# Binder Design Against a DUF1918 Domain-Containing Protein: A Case Study

The target is a DUF1918 domain-containing protein from Actinomycetes.

Target sequence: MKAQPGDWLVVHSHIEGRHDRRAEILATGPDGEPPFTVRWTDDEHEGLFFPGPDSQILTPAEQAAHARAEAELIDRVQATIGRTTTDR

Starting binder, the first reference: SREERRRWLLWVFEQTLRLAERLARSPRDKEIVRRLRELLRRYRNRPFRLGKVAARELPGIDDLDEDNEDNYQYYADLMAELLAEMRKRAAQ

The predicted pose of the binder on its target:
């Protein structure tokens, strides 16, 4: 599995109720090979990561499209249920 | 599949050894490389067992709950942490 700096990583969770985890790929090995240097969006922590069977690599354009779609969904949900806390 | 996860985890350990050999500067880190090389030679056909033994024997790694069905990614994460620490020490 290869990537370039600026790509994004999504790690899908097997555990019900847990969300996917996302990171920006800051660096790769030679020829785009893992392990990657990543910065996780949830805690801003930087570390090395070996992408596995539960990992997906996104280009910057794909990540921007996914982020926009997610933001639109959140806005729609909040407008529908504005008296309650965010549902997970 | 389980066999795909086993092959992937073995590959992770092989890459870890290859990279650690380039990064190790101190006698401590060279000893870690030697232990990892021996463990890989001994357990190459059992990568989940390799992960369990490595977690127990390598410095800075605590024993872990073996009931986690995602143990393959956990062991890969441990190897990534080992490499990150070696890289940090090599840059000092």
């Amino acid at each position: 599995m290869k990537a370039q700096p600026g790509d994004w990583l999504v790690v899908h969770s097997h555990i019900e109720g847990r969300h996917d985890r996302r990171a920006e790929i800051l660096a790769t090995g030679p020829d785009g090979e893992p392990p990657f240097t990543v910065r996780w969006t949830d805690d801003e922590h930087e570390g090395l990561f070996f992408p596995g069977p539960d990992s997906q690599i996104l280009t910057p354009a794909e990540q921007a499209a996914h982020a926009r779609a997610e933001a639109e969904l959140i806005d729609r949900v909040q407008a529908t249920i504005g008296r309650t806390t965010t549902d997970r | 599949s389980r066999e795909e996860r086993r092959r992937w985890l073995l590959w992770v350990f092989e890459q870890t050894l290859r990279l650690a050999e380039r990064l190790a500067r101190s006698p401590r880190d060279k000893e870690i490389v030697r232990r990892l090389r021996e463990l890989l030679r001994r357990y190459r056909n059992r990568p989940f067992r390799l992960g369990k033994v490595a977690a127990r024997e390598l410095p800075g790694i605590d024993d872990l709950d073996e009931d986690n069905e995602d143990n393959y990614q956990y062991y890969a994460d441990l190897m990534a942490e080992l490499l990150a620490e070696m890289r940090k020490r090599a840059a000092q």

Every structure and every verdict on binding below was computed, not measured at the bench.

1. Applied to the reference, W8F + A84N was predicted to favor binding, and the candidate became the new reference. Position 8 lies on the binder's helix 1, where Trp8 had packed against the target's Phe50, Pro51, Gly52 and Pro53 and hydrogen-bonded to the backbone of Pro51. Phe8 gave up that hydrogen bond but covered the same four residues. On helix 4, Asn84 touched the target's Leu48, as Ala84 had. Binder Tyr72 also gained a hydrogen bond to the backbone of Asp54. A likely reading is that an aromatic ring at position 8 suits this nonpolar loop even without the hydrogen bond, though the two swaps were not separated.

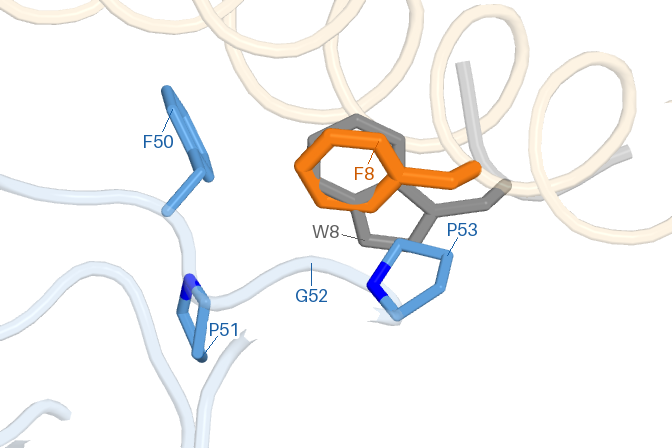
Close-up of W8F, with the old side chain in gray, the new one in orange, and the target's Phe50, Pro51, Gly52 and Pro53 in blue. Only one of the repeated predictions is pictured each time, with dashes for its possible hydrogen bonds; only those that persist from model to model count as bonds in the text.

2. The binder bearing Q15R + Q73R was predicted to stick to the target better than the reference, and it was carried forward. Gln15, on helix 1, had only packed on the target's Phe50; Arg15 kept that contact and added a hydrogen bond to the backbone of Pro34. Gln73, on helix 4, had packed on Phe49 and hydrogen-bonded to the backbone of Phe50. Arg73 kept both and formed a salt bridge with the target's Asp54. In exchange, binder Arg5 lost its own salt bridge with Asp54, and Tyr72 lost a hydrogen bond there. The gain probably owes something to placing positive charge beside an acidic residue, but the share of each arginine is unknown.

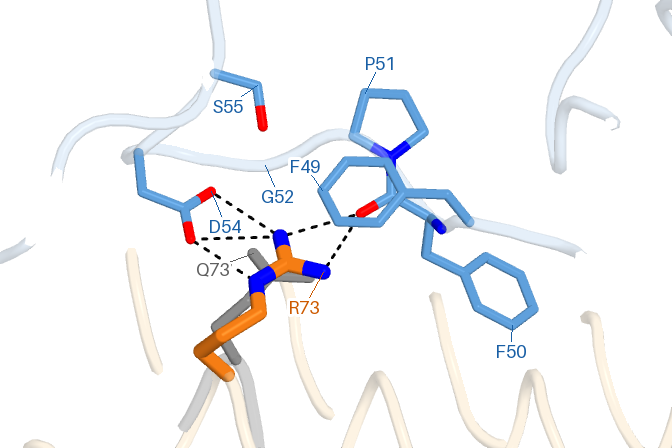
Close-up of Q73R beside the target's Phe49, Phe50, Pro51, Gly52, Asp54 and Ser55.

3. Under R73Q + N84S, interaction with the target was predicted to be disfavoured, so the reference stayed as it was. Gln73 still packed on the target's Phe49 and hydrogen-bonded to the backbone of Phe50, but, being uncharged, it could not keep the salt bridge with Asp54. Ser84 continued to touch Leu48. Elsewhere, binder Arg87 lost its hydrogen bond to Thr37, while Tyr72 gained one to Asp54. The missing charge pair is the plainest candidate for the cause, although N84S may have contributed.

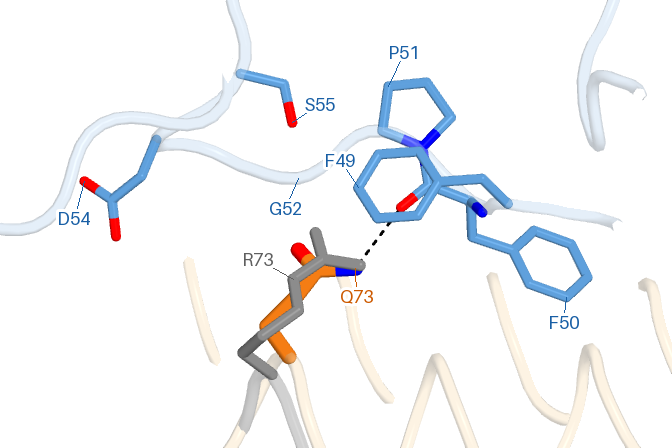
Close-up of R73Q beside the target's Phe49, Phe50, Pro51, Gly52, Asp54 and Ser55.

4. The binder was altered by R15Y + L83R. Its grip on the target was predicted to be greatly loosened, and the reference was kept. Arg15 had packed on the target's Phe50 and hydrogen-bonded to the backbone of Pro34; Leu83, on helix 4, had also packed on Phe50. The candidate's complex could not be placed reliably, so its new contacts cannot be read. One plausible difficulty is that L83R put a charge where a nonpolar side chain had met an aromatic one, but R15Y cannot be cleared of blame.

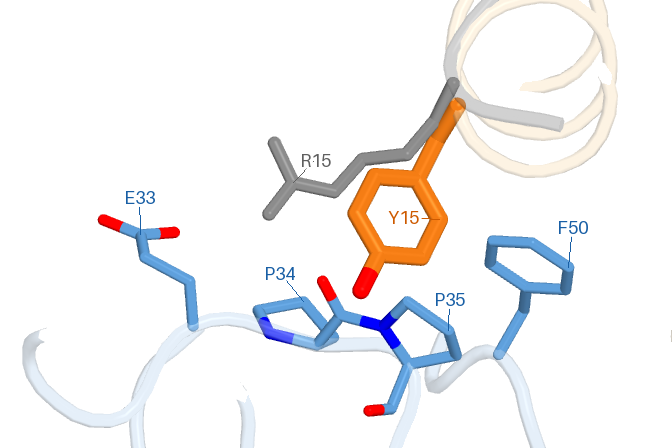
Close-up of R15Y, laid onto the earlier design's pose, near the target's Glu33, Pro34, Pro35 and Phe50.

5. Applied to the reference, Y72N + M79W was predicted to disfavor binding strongly, and it was set aside. Tyr72, on helix 4, had packed on the target's Pro53 and Asp54, while Met79 on the same helix only grazed Phe50. The model offered no dependable arrangement for the altered complex. Asparagine is smaller than tyrosine and has no aromatic ring, so it probably offered Pro53 less surface. The bulky tryptophan at position 79 arrived at the same time, however, and could also have done harm.

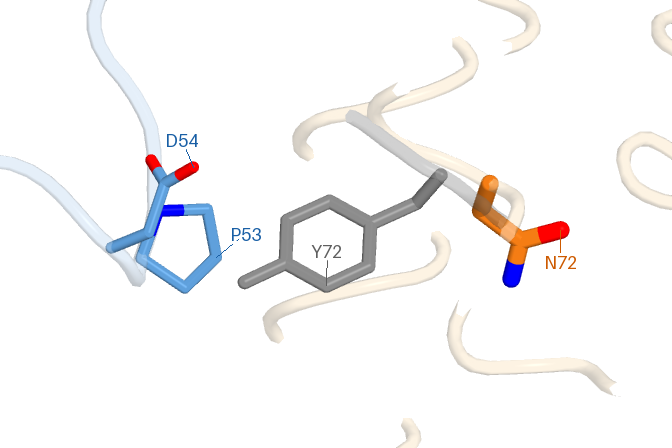
Close-up of Y72N, laid onto the earlier design's pose, near the target's Pro53 and Asp54.

6. The binder bearing R28E + P59F was predicted to stick to the target better than the reference, and it took over that role. Position 28 is on helix 2 and position 59 on helix 3. Neither the old nor the new side chains made lasting contact with the target. The first swap reversed a charge and the second replaced proline with a larger aromatic residue. Any benefit would presumably be indirect, but the contacts do not explain it, nor do they show which swap mattered.

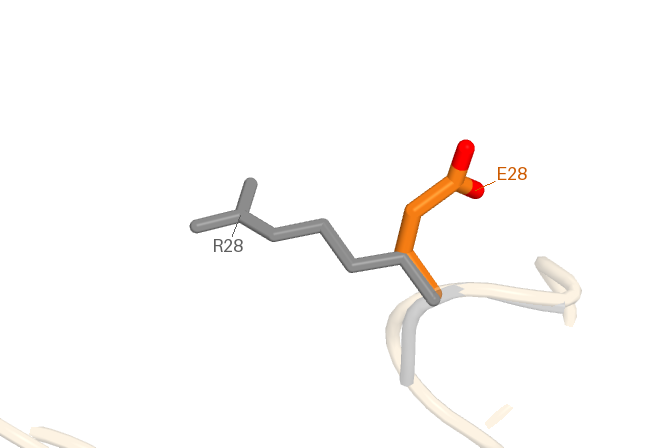
Close-up of R28E, with no target residue close enough to be drawn.

7. Under R73Q + N84S, tried again now that the reference carried R28E and P59F, interaction with the target was predicted to be strongly disfavoured. The reference did not change. Gln73 again kept its contact with the target's Phe49 and its hydrogen bond to the backbone of Phe50 but lost the salt bridge with Asp54, and Ser84 still touched Leu48. Binder Arg5 formed a salt bridge with Asp54, and Tyr72 gained hydrogen bonds there. Contacts from Asp70 to His14 and from Arg87 to Thr37 disappeared. The result again suggests that Arg73's charge was useful, with the same caution about N84S; why the predicted penalty was larger this time is unclear.

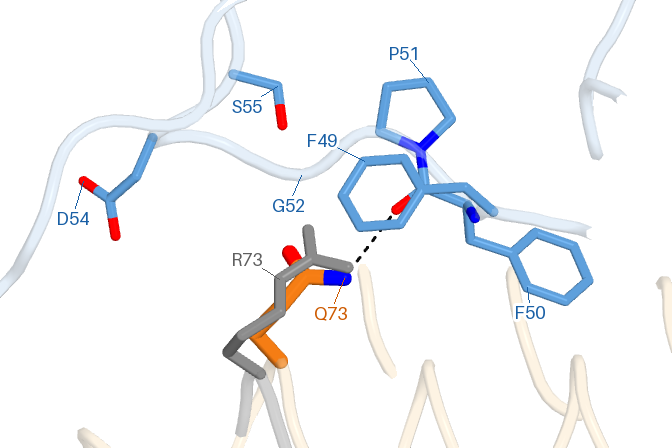
Close-up of R73Q in the updated design, beside the target's Phe49, Phe50, Pro51, Gly52, Asp54 and Ser55.

8. The binder was altered by F8V + R15L. Its grip on the target was predicted to be greatly loosened, leaving the reference in place. Phe8 had covered the target's Phe50, Pro51, Gly52 and Pro53, and Arg15 had joined packing on Phe50 to a hydrogen bond with the backbone of Pro34. No trustworthy pose emerged for the candidate. Valine is smaller than phenylalanine and leucine cannot form a side-chain hydrogen bond, so both swaps plausibly removed something useful.

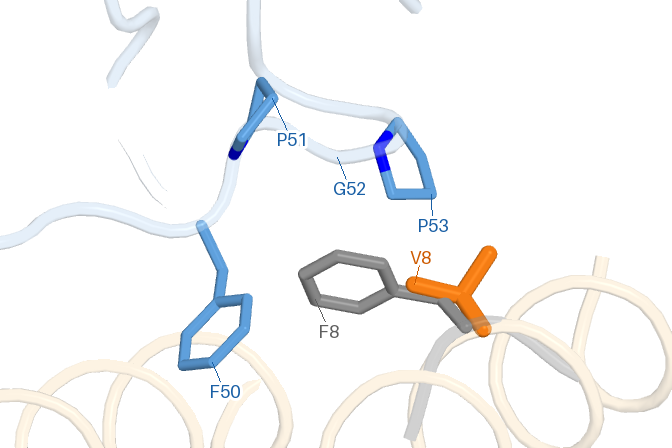
Close-up of F8V, laid onto the earlier design's pose, near the target's Phe50, Pro51, Gly52 and Pro53.

9. Applied to the reference, E4K + A80H was predicted to disfavor binding strongly, and it was not adopted. Glu4, on helix 1, made only marginal contact with the target's Pro53. Ala80, on helix 4, packed on Leu48 and Phe50. The new complex had no reliable placement. Histidine is larger and more polar than alanine, which may suit this nonpolar contact poorly, but the charge reversal at position 4 was not tested separately.

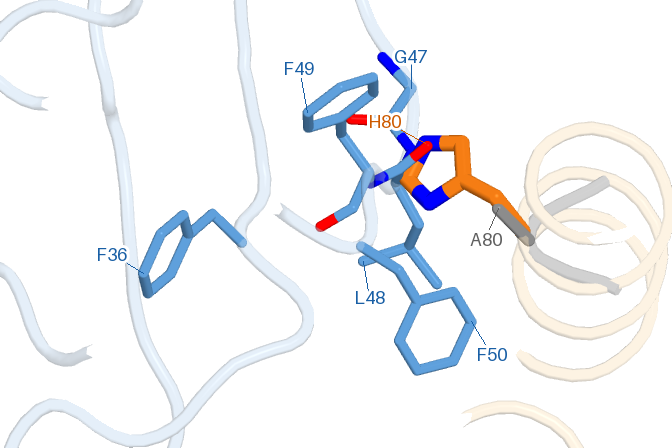
Close-up of A80H, laid onto the earlier design's pose, near the target's Phe36, Gly47, Leu48, Phe49 and Phe50.

10. The binder bearing R73V + L83Y was predicted to stick to the target far worse than the reference, which was retained. Val73 held no steady contact, so the packing on the target's Phe49, the hydrogen bond to the backbone of Phe50 and the salt bridge with Asp54 all went. Tyr83 packed on Pro35 and Leu48 instead of Phe50. A new salt bridge from Arg15 to the target's Glu33 and a hydrogen bond from Tyr72 to Asp54 did not rescue the prediction. Valine is short and uncharged, so it probably could not replace arginine; the effect of L83Y remains entangled with that loss.

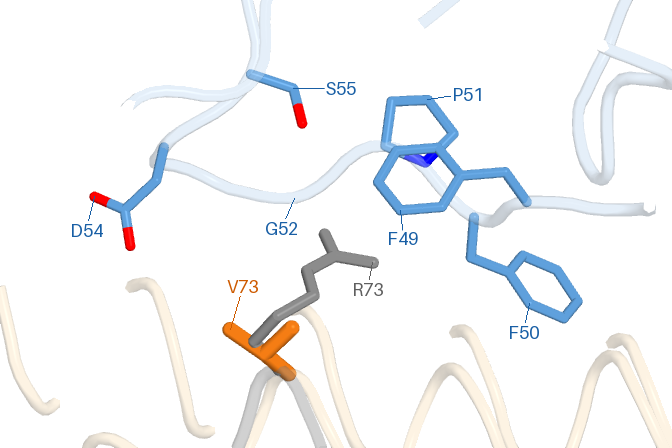
Close-up of R73V beside the target's Phe49, Phe50, Pro51, Gly52, Asp54 and Ser55.

11. Under D70E + R73F, interaction with the target was predicted to be strongly disfavoured, and the reference stood. Asp70, on helix 4, had packed on the target's His14; Glu70 did not. Phe73 likewise lost every steady contact Arg73 had made. Tyr72 exchanged its packing on Asp54 for a hydrogen bond to it. Phenylalanine has bulk but no charge, which may explain part of the loss. The acidic character at position 70 was preserved, so charge alone does not account for its lost contact.

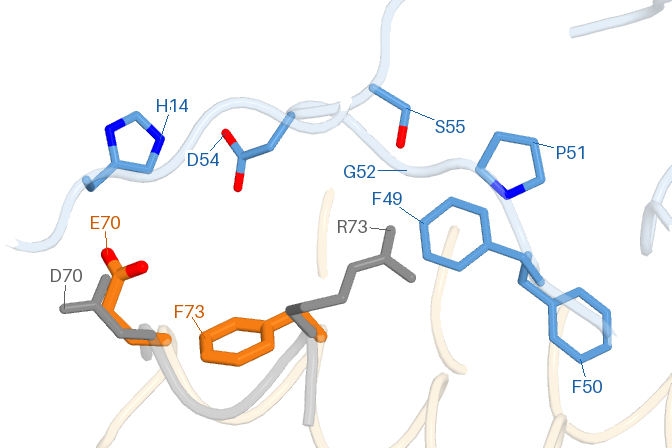
Close-up of R73F and D70E beside the target's His14, Phe49, Phe50, Pro51, Gly52, Asp54 and Ser55.

12. The binder was altered by R15V + D77S. Its grip on the target was predicted to be greatly loosened, and the reference was unchanged. Val15 still packed on the target's Phe50 but lost the hydrogen bond to the backbone of Pro34. Asp77, on helix 4, had only brushed Phe49, and Ser77 made no steady contact. Arg73, though unaltered, lost its packing on Phe49 and its hydrogen bond to the backbone of Phe50. Valine's inability to form a side-chain hydrogen bond probably mattered, but D77S may have played a part.

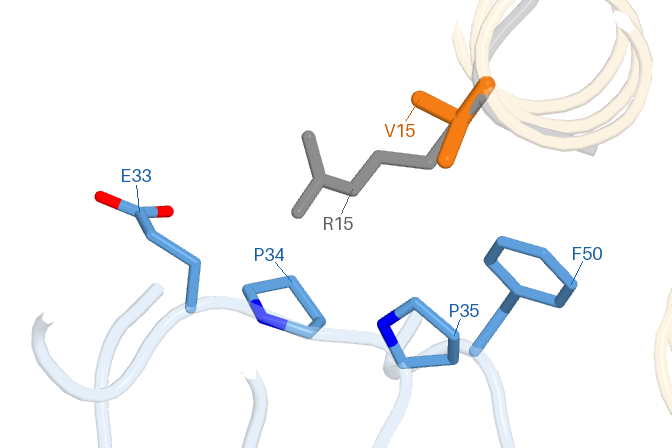
Close-up of R15V beside the target's Glu33, Pro34, Pro35 and Phe50.

13. Applied to the reference, W11F + R73H was predicted to disfavor binding strongly, so it was dropped. Phe11, on helix 1, touched the same target residues as Trp11 had, Pro34 and Phe50. His73 only grazed His14 and lost all of Arg73's former contacts. New salt bridges from Arg5 to Asp54 and from Arg15 to Glu33 did not offset the predicted loss. Histidine is shorter than arginine and often uncharged, a probable handicap here, although a cost from W11F cannot be excluded.

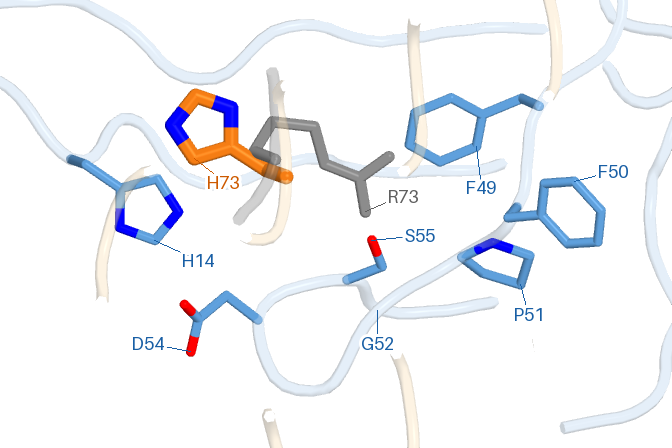
Close-up of R73H beside the target's His14, Phe49, Phe50, Pro51, Gly52, Asp54 and Ser55.

14. The binder bearing D70E + R73G was predicted to stick to the target far worse than the reference, which remained in force. Glu70 again lost contact with the target's His14. Gly73, with no side chain beyond hydrogen, could not reproduce Arg73's interactions with Phe49, Phe50 and Asp54. Arg5 and Tyr72 each formed a new polar link to Asp54, but evidently without compensating in the prediction. The missing side chain at position 73 is a likely contributor, alongside D70E.

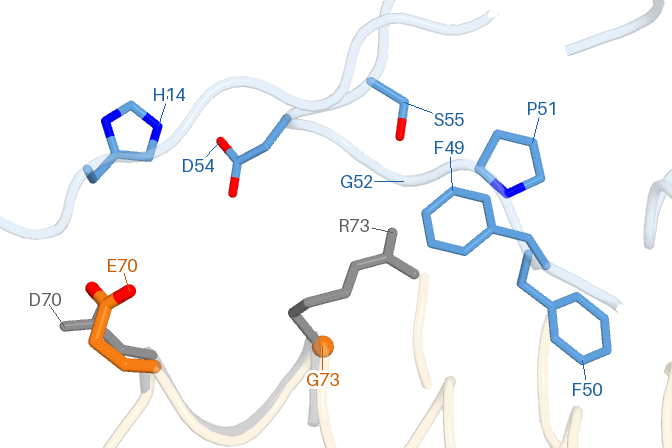
Close-up of R73G and D70E beside the target's His14, Phe49, Phe50, Pro51, Gly52, Asp54 and Ser55.

15. Under Y72H + A76E, interaction with the target was predicted to be strongly disfavoured, and the reference held. His72 lost Tyr72's packing on the target's Pro53 and Asp54. Position 76, also on helix 4, remained at the edge of Phe50 whether it held alanine or glutamate. Asp70 lost its contact with His14 as well. Histidine is aromatic but smaller than tyrosine, so a ring alone may not be enough at position 72; the added negative charge of Glu76 is another possible cause.

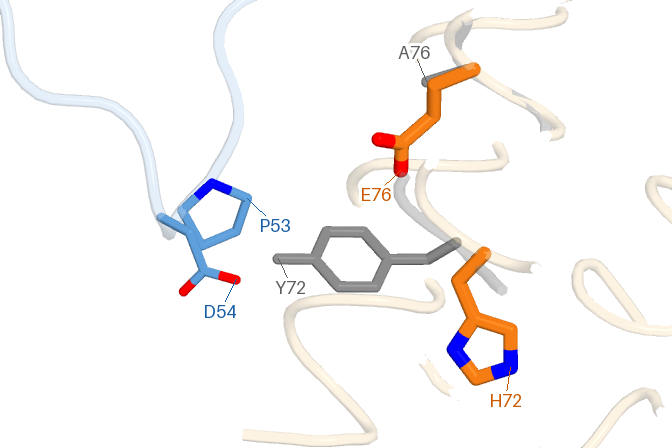
Close-up of Y72H and A76E near the target's Pro53 and Asp54.

16. The binder was altered by F8M + Y72R. Its grip on the target was predicted to be greatly loosened, and the reference was kept. Phe8 had packed across the target's Phe50, Pro51, Gly52 and Pro53, and Tyr72 on Pro53 and Asp54. The candidate yielded no pose firm enough to interpret. Both swaps removed an aromatic ring, which is a reasonable explanation, though not one that separates their effects.

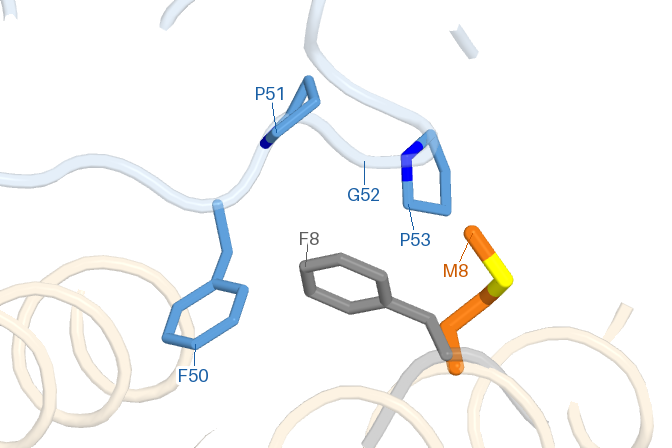
Close-up of F8M, laid onto the earlier design's pose, near the target's Phe50, Pro51, Gly52 and Pro53.

The best design overall was the sixth candidate, predicted to bind far better than the starting binder. It carries W8F, A84N, Q15R, Q73R, R28E and P59F.

Final binder: SREERRRFLLWVFERTLRLAERLARSPEDKEIVRRLRELLRRYRNRPFRLGKVAARELFGIDDLDEDNEDNYRYYADLMAELLNEMRKRAAQ

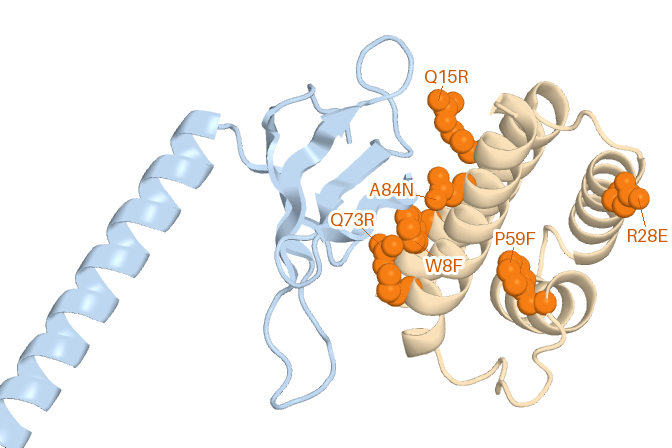
The whole final complex, with the target in pale blue, the binder in pale orange, and the side chains that differ from the start as orange spheres.

What this target wants, according to the predictions, is a two-helix grip on a nonpolar surface centred on its Phe50, with polar contacts around it. On helix 1, position 8 favors an aromatic side chain against Phe50 to Pro53: phenylalanine appeared in an improved candidate, while valine and methionine appeared in much poorer ones. Position 15 favors arginine, which packs on Phe50 and hydrogen-bonds to the backbone of Pro34; tyrosine, leucine and valine all accompanied large predicted losses. Trp11, Val12 and Leu19 complete the nonpolar face, but only Trp11 was varied, and its swap was confounded with one at position 73.

On helix 4, position 73 has the most consistent support. It favors a long, positively charged side chain that can reach the backbone of Phe50 and pair with Asp54. Glutamine kept the first interaction but not the second, and valine, phenylalanine, glycine and histidine lost both. Position 72 favors tyrosine against Pro53 and Asp54, since asparagine, histidine and arginine all came with much weaker predicted binding. Ala80 and Leu83 suggest a preference for small and medium nonpolar side chains near Leu48 and Phe50, and Asp70 appears useful beside His14. Asn84 and Arg87 add contacts at Leu48, with Arg87 also reaching Thr37.

The predictions therefore favor keeping the aromatic and nonpolar core intact, keeping arginine at positions 15 and 73, and avoiding charged or poorly fitting replacements in the core. Because every candidate combined two swaps, these remain preferences, not proven single-residue effects. The improvement that came with R28E and P59F is also a reminder that positions away from the interface can matter for reasons the contacts do not reveal.